A minibinder for the ATP synthase delta subunit of Propionispira

A phenylalanine, set among leucines and charged side chains, marks the binding site on the target, ATP synthase subunit delta from Propionispira. The structures and binding effects described here are all computed predictions, and none is an experimental finding.

Target sequence: MLNMQLANKYAKAIFEVAQDDGKIDEYGTDLKTVASEIDAHKELASFLVNPQIQPNAKKDLCAKLFKEELSVSVYNFLMLLIDKRREVLLQEIVREYQTLSNAAQNIIHAEVTVASALNEKQQAKLIEKLEESTGKKVVVRTKIDQSIIGGVVVKIGDRLIDGSIVRQMQSLQKQLMAN

Starting binder, 74 residues: SLKREVRILLLILIALFKQLREEGFDVKEEDIDKRKEEIESDDFSEEEAEELVKKIKRKVNYLFDKVKKIKKKQ

Predicted starting complex, target first:
């Protein structure tokens, strides 16, 4: 629990640097690159989390692996994490950074529950209506729940969508079922 | 790729040798130089890379065990 609060603090710090530099996507890609290498190589992960290994040894290894691949800001951020002994939080920092990036880019991830599968045309129209209603870009995941009778359930985050979106979805569903 | 994994493993091996030398273990400069030369070599097939990965992983894990015996003085 405390580690998540600390990870969020570091994620916000590098995200604010990325906003100031106008490079949110670039720094996000850099952070994912480092996290992906660690996930892909068990011995690298073990090396970085080992408390018996001195920070300078970890920094030297990371420099040889990443210095030429990363932006200067992300590279310096990685070096700071190692100096503060926070490199173990990197995966959670990257996850929180992505959350901040999604919010800043005005992207909504919606889960739409329907009684029967949508074809591609229906899904495209659904996305269009959700984008019109929210004013934001929408990425949709659909799932089928035959127990819902005559309805559409739209969920964004941990909350259900307001009635205006529900009405627009119901109108769209009517149009798709005509004929 | 397997070649990328070989490079990563060799860099880890060098880092562990250097750490052990700083803690007083008998690690010669020749051993470190040999591994640096192996990093710059790219003359091996994917099948050779797979065998190298297995070999280097065993050495790395052996050195991890030796590093576990290092006690912090703080």
């Amino acid at each position: 629990m405390l580690n998540m609060q600390l990870a969020n603090k570091y994620a916000k710090a590098i995200f604010e640097v990325a906003q100031d530099d106008g490079k949110i996507d670039e720094y996000g890609t850099d952070l994912k690159t480092v996290a992906s290498e660690i996930d892909a190589h068990k011995e690298l992960a073990s090396f970085l989390v080992n408390p018996q290994i001195q920070p300078n040894a970890k920094k030297d290894l990371c420099a040889k692996l990443f210095k030429e691949e990363l932006s200067v800001s992300v590279y310096n951020f990685l070096m700071l994490l190692i100096d503060k002994r926070r490199e173990v939080l990197l995966q959670e920092i990257v996850r929180e950074y992505q959350t901040l990036s999604n919010a800043a880019q005005n992207i909504i991830h919606a889960e739409v529950t329907v009684a029967s599968a949508l074809n591609e045309k229906q899904q495209a129209k659904l996305i269009e209506k959700l984008e019109e209603s929210t004013g934001k870009k929408v990425v949709v995941r659909t799932k089928i729940d035959q127990s819902i009778i005559g309805g559409v359930v739209v969920k964004i985050g941990d909350r259900l969508i307001d009635g205006s979106i529900v009405r627009q979805m119901q109108s769209l569903q009517k149009q798709l079922m005509a004929n | 790729s397997l070649k990328r994994e070989v490079r990563i493993l060799l860099l880890i091996l060098i880092a562990l040798f250097k750490q052990l030398r700083e803690e007083g273990f008998d690690v010669k400069e020749e051993d470190i130089d040999k591994r640096k030369e192996e990093i710059e070599s790219d003359d091996f097939s994917e099948e050779e890379a797979e065998e190298l990965v297995k070999k280097i992983k065993r050495k790395v894990n052996y050195l991890f065990d030796k590093v576990k015996k290092i006690k912090k003085k703080q």

That phenylalanine is target F47, covered by A15 and L16 from binder helix 1 and F64 from helix 3. Near one end of helix 1, R4 forms salt bridges with target E37 and E69. Toward the other, Q19 hydrogen-bonds to the target's loop backbone at Q52 and Q54. Each trial makes substitutions in the incumbent, the best binder so far.

1. R4H+I8H+Q19L+V67N sends computed binding sharply down. The variant cannot be placed reliably, so only the old contacts can guide us. Histidine is a poor substitute for arginine beside target E37 and E69, and a leucine side chain cannot hydrogen-bond to the target loop. Either could matter, though neither is tested alone.

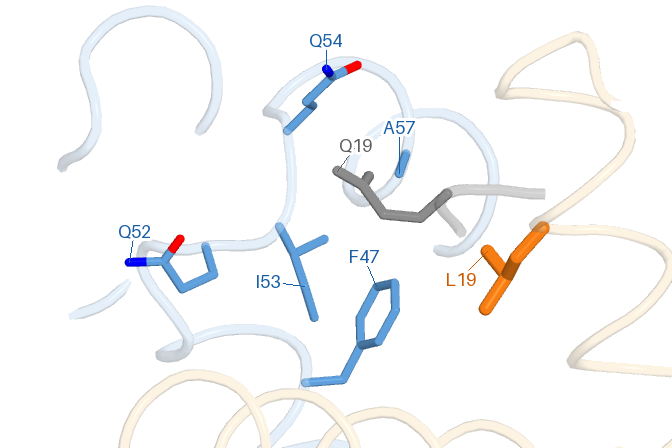
Q19L laid onto the earlier pose, with the old side chain gray, the new one orange and target F47, Q52, I53 and Q54 blue. These views use one predicted model apiece and draw its polar contacts as dashes; the description keeps to bonds found in a majority of the models.

2. With R4F+K57L, computed binding drops steeply. The new phenylalanine rests against target E37 and H41, but the salt bridges are gone. Binder L57 still meets target E43, while binder V60 loses it. Removing positive charges from beside an acidic surface is the likely cost.

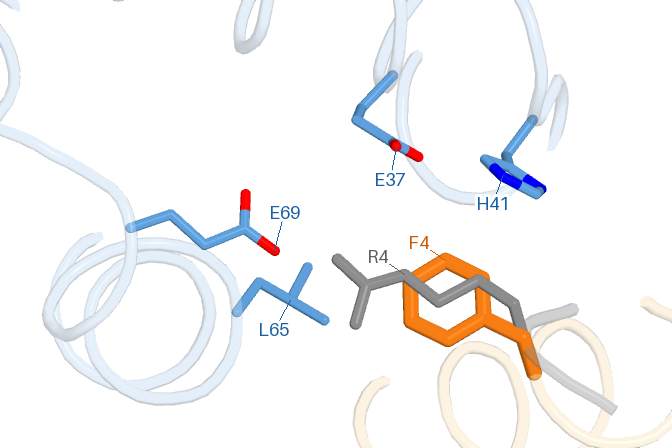
R4F with target E37, H41, L65 and E69.

3. Computed binding goes down with E5S+E23I. Serine hydrogen-bonds to target H41 and removes a negative charge near target E43, while isoleucine gives up a marginal contact with target Q54. That looks like a reasonable trade, and the contacts do not explain the decline.

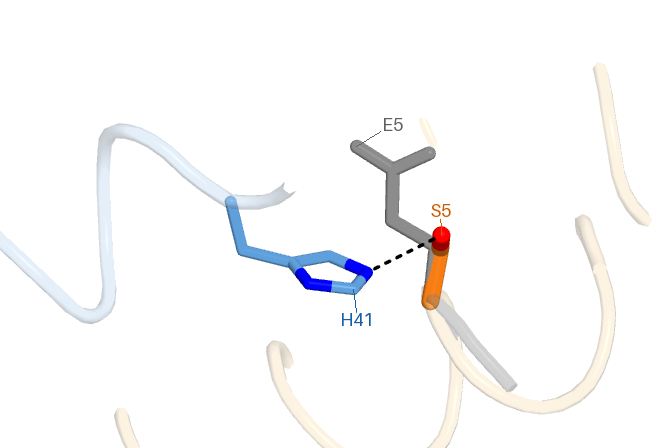
E5S beside target H41.

4. E5H+L9S+L11Y+I70H lowers computed binding. Binder H5 hydrogen-bonds to target H41, and the tyrosine keeps leucine's contacts with target L61, K64 and L65. However, serine hardly reaches target E43, and binder I12, V60 and F64 lose target L44, E43 and S46, respectively. Looser packing may outweigh the new bond.

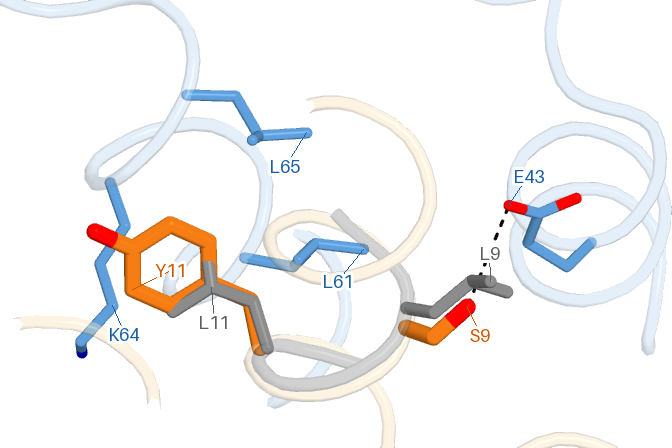
L11Y and L9S with target E43, L61, K64 and L65.

5. For K57D+V67A, computed binding falls a long way. Lysine lay against target E43, whereas aspartate hydrogen-bonds to target N50. Binder V60 also leaves E43, and alanine loses valine's light touch on the target loop. An acid facing an acid may push helix 3 into a different position.

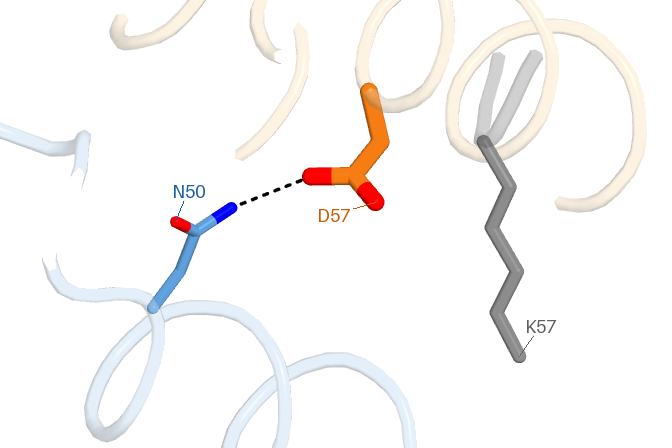
K57D and target N50, with the old binder laid onto the new pose.

6. L11N+A15E raises computed binding, and this variant becomes the incumbent. The glutamate keeps alanine's contact with target F47, reaches target A57 and forms a salt bridge with target K64. It lies near target D60, a possible repulsion, but binder K18 now pairs with that acid. Asparagine retains K64 but gives up close contact with target L61 and L65. The new charge pairs plausibly drive the gain, although the substitutions are not tested separately.

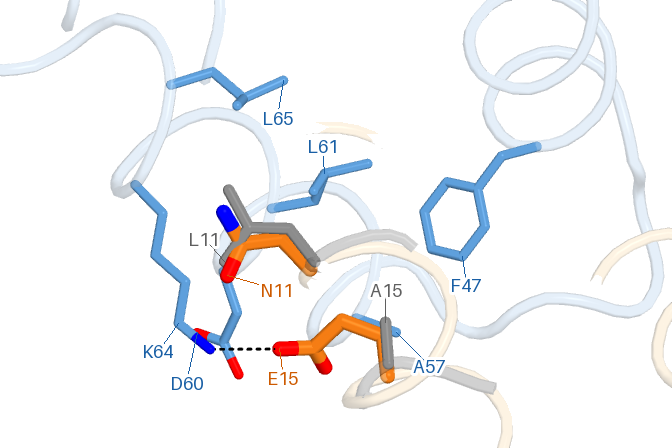
A15E and L11N with target F47, A57, D60, L61, K64 and L65.

7. Computed binding goes far down with E15A+K57N+F64S+I70H. Alanine still touches target F47 but cannot pair with target K64, which now has binder K18 close by. The substituted helix 3 positions all lose steady contact, including the aromatic cover over target S46 and F47. Both helices probably share in the loss.

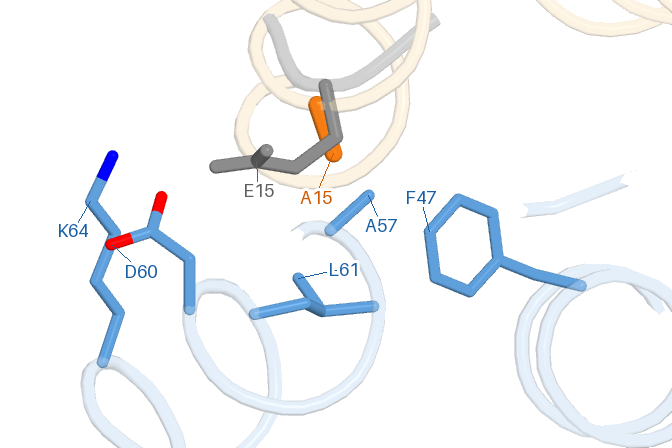
E15A with target F47, A57, D60, L61 and K64.

8. L9F+I14L+E23T+K57R brings a large fall in computed binding. Phenylalanine stays against target E43 and arginine adds a salt bridge to it, so those contacts do not explain the result. Elsewhere, binder E15 loses target A57 and binder K18 approaches target K64, hinting at an unfavorable shift of helix 1.

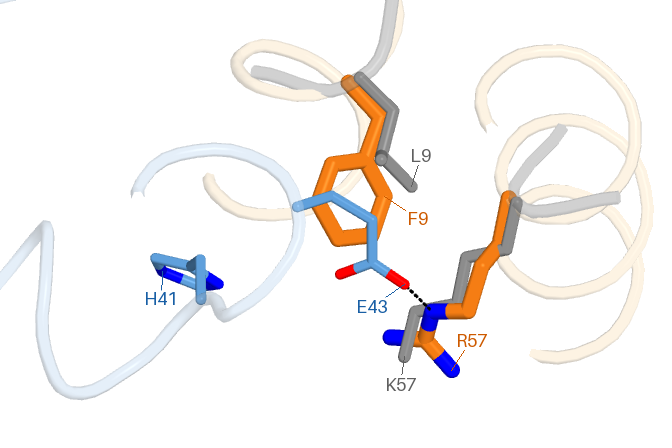
K57R and L9F with target H41 and E43.

9. With L9F+E15L+E23H+I70Y, computed binding is much lower. No dependable model of the complex emerges. Leucine cannot keep the salt bridge from binder E15 to target K64, which is one plausible cause, but the added rings could also interfere.

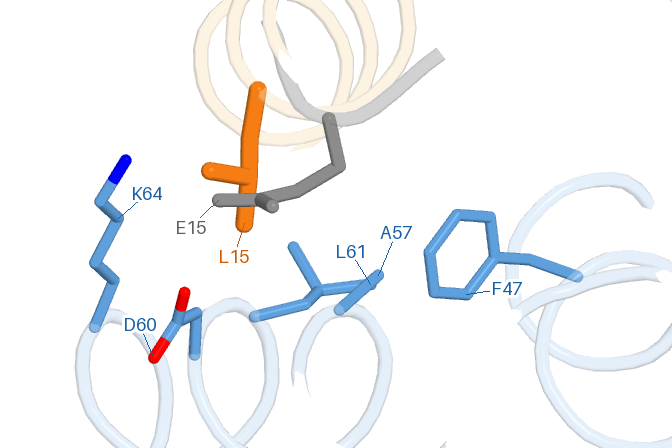
E15L laid onto the earlier pose, with target F47, D60 and K64.

10. Computed binding goes up with L16M+E23Q+R35Y+K71A, and all four substitutions pass into the incumbent. Methionine takes over leucine's contact with target F47, and alanine settles against target Q52, where lysine made no lasting contact. Glutamine still only grazes target Q54, and the tyrosine on helix 2 has no regular target partner. Binder E15 trades target A57 for L61, and binder R4 keeps target E37 but releases E69. A better fit around F47 and the loop may be responsible, though no single substitution can take the credit.

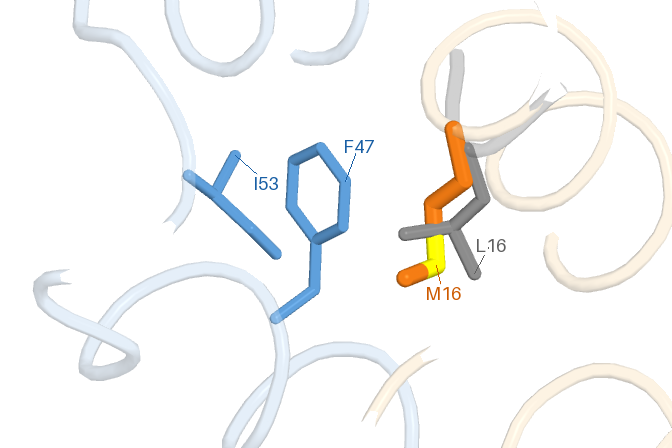
L16M with target F47 and I53.

11. R4Q+M16L+E22D+A71L takes computed binding steeply down. Glutamine reduces the salt bridge with target E37 to a hydrogen bond, and aspartate loses a faint contact with target Q54. The leucines maintain contact with target F47 and Q52. The missing charge at binder position 4 is a reasonable suspect, consistent with trial 2.

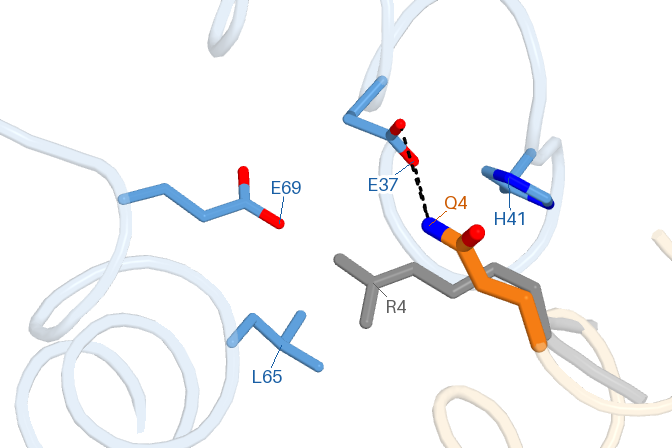
R4Q with target E37, H41, L65 and E69.

12. After R4E+I8V+E15R+A71K, computed binding drops heavily. The binder's placement is uncertain, but in the incumbent's geometry the charge reversals would set glutamate against target E37 and arginine against target K64. Attraction would presumably turn into repulsion at both sites.

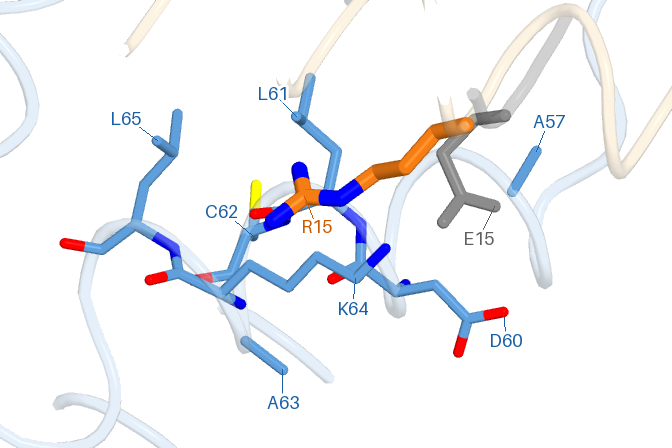
E15R laid onto the earlier pose, with target D60, L61 and K64.

13. Q19I+V67A cuts computed binding severely. Isoleucine still touches target I53 but has no amide to bond with the backbone of Q52 and Q54, and alanine no longer reaches Q52. Binder I12 also loses target F47, and binder K18 loses its salt bridge with target D60. Releasing the loop appears to unsettle the middle of the interface too.

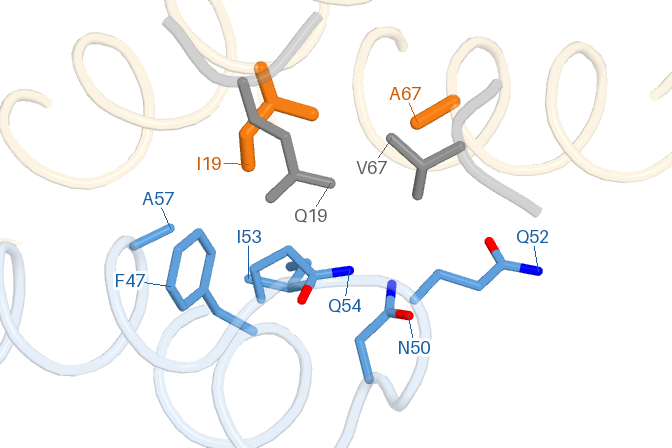
Q19I and V67A with target F47, Q52, I53 and Q54.

14. Computed binding falls sharply with L9Y+N11V+N61K+V67L. Tyrosine adds a hydrogen bond to target E43, and valine fits against target L61, K64 and L65. In exchange, leucine only brushes the target loop, binder I12 loses target F47, and binder Q19 sits less closely against target Q54. Those losses may outweigh the gains, but such mixed contacts do not readily explain so large a fall.

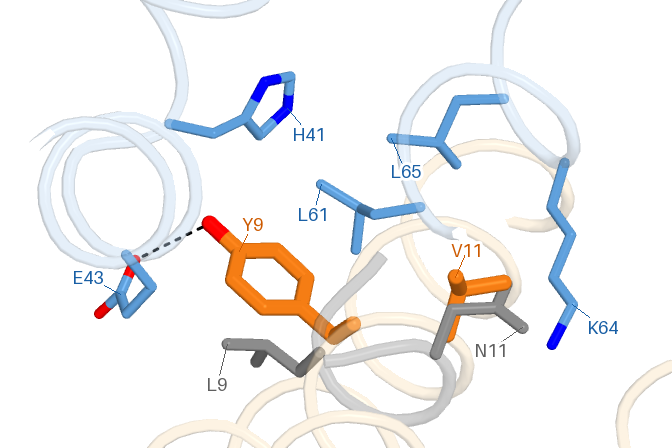
N11V and L9Y with target H41, E43, L61, K64 and L65.

15. With E5A+I12M+I14L+I70V, computed binding goes far down. There is no trustworthy bound structure to inspect. Of the replaced residues, binder I12 is the most engaged, lying among target E43, F47 and L61. A longer, more flexible methionine may fit poorly there, but that is conjecture.

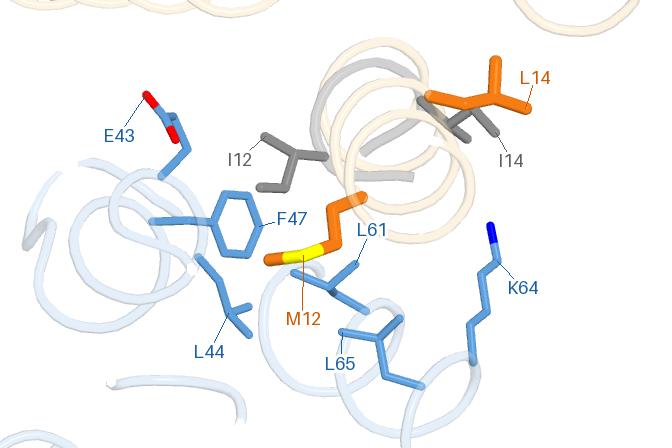
I12M and I14L laid onto the earlier pose, with target E43, F47, L61 and K64.

16. E15R+F64H lowers computed binding greatly. Arginine still lies along target F47, D60 and L61, but loses the salt bridge to target K64 without forming one to D60. Histidine keeps target S46 and hydrogen-bonds to target N50, while giving up F47 and I53. Binder I8 also loses target L65. The lost charge pair and the reduced hydrophobic contact probably both contribute.

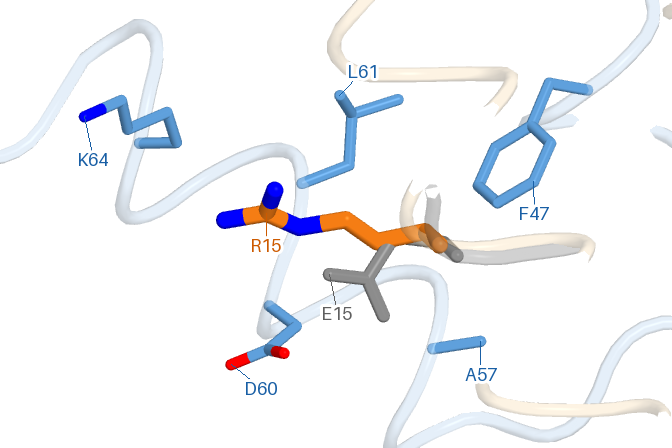
E15R with target F47, A57, D60, L61 and K64.

The best design overall is the one from trial 10, which carries L11N+A15E+L16M+E23Q+R35Y+K71A. Its computed binding is above that of the start, and its interface is modelled with confidence.

Final binder: SLKREVRILLNILIEMFKQLREQGFDVKEEDIDKYKEEIESDDFSEEEAEELVKKIKRKVNYLFDKVKKIAKKQ

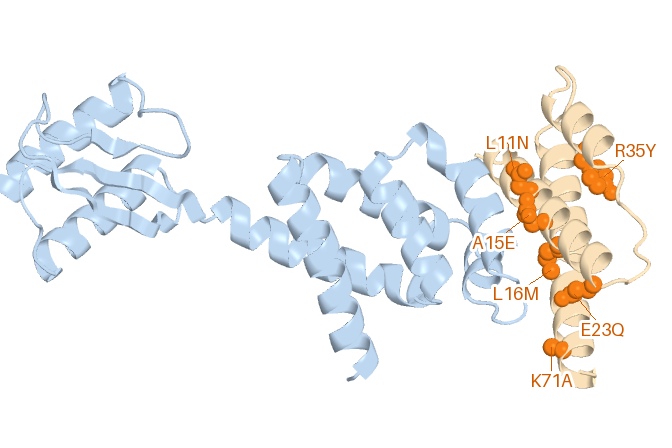
The whole final complex, with the target pale blue, the binder pale orange and side chains that differ from the start as orange spheres.

The predictions favor a hydrophobic center around target F47, supplied by binder I12, M16 and an aromatic F64, with complementary charges around it. Binder R4 pairs with target E37, binder E15 with target K64, and binder K18 with target D60. Binder L9, K57 and V60 lie against target E43. At the target loop, the favored arrangement is a glutamine at binder position 19 bonding to the backbone, with binder V67 and A71 resting against target Q52.

The predictions argue against neutralizing or reversing the charges at binder positions 4 and 15, putting a hydrophobic residue at 19, or making 64 polar. Every variant that replaces binder K57 also fares worse, even with arginine. An extra hydrogen bond around target H41 or E43 is no assurance of better computed binding when contacts elsewhere are lost. Because every trial combines substitutions, these preferences for individual positions remain inferences.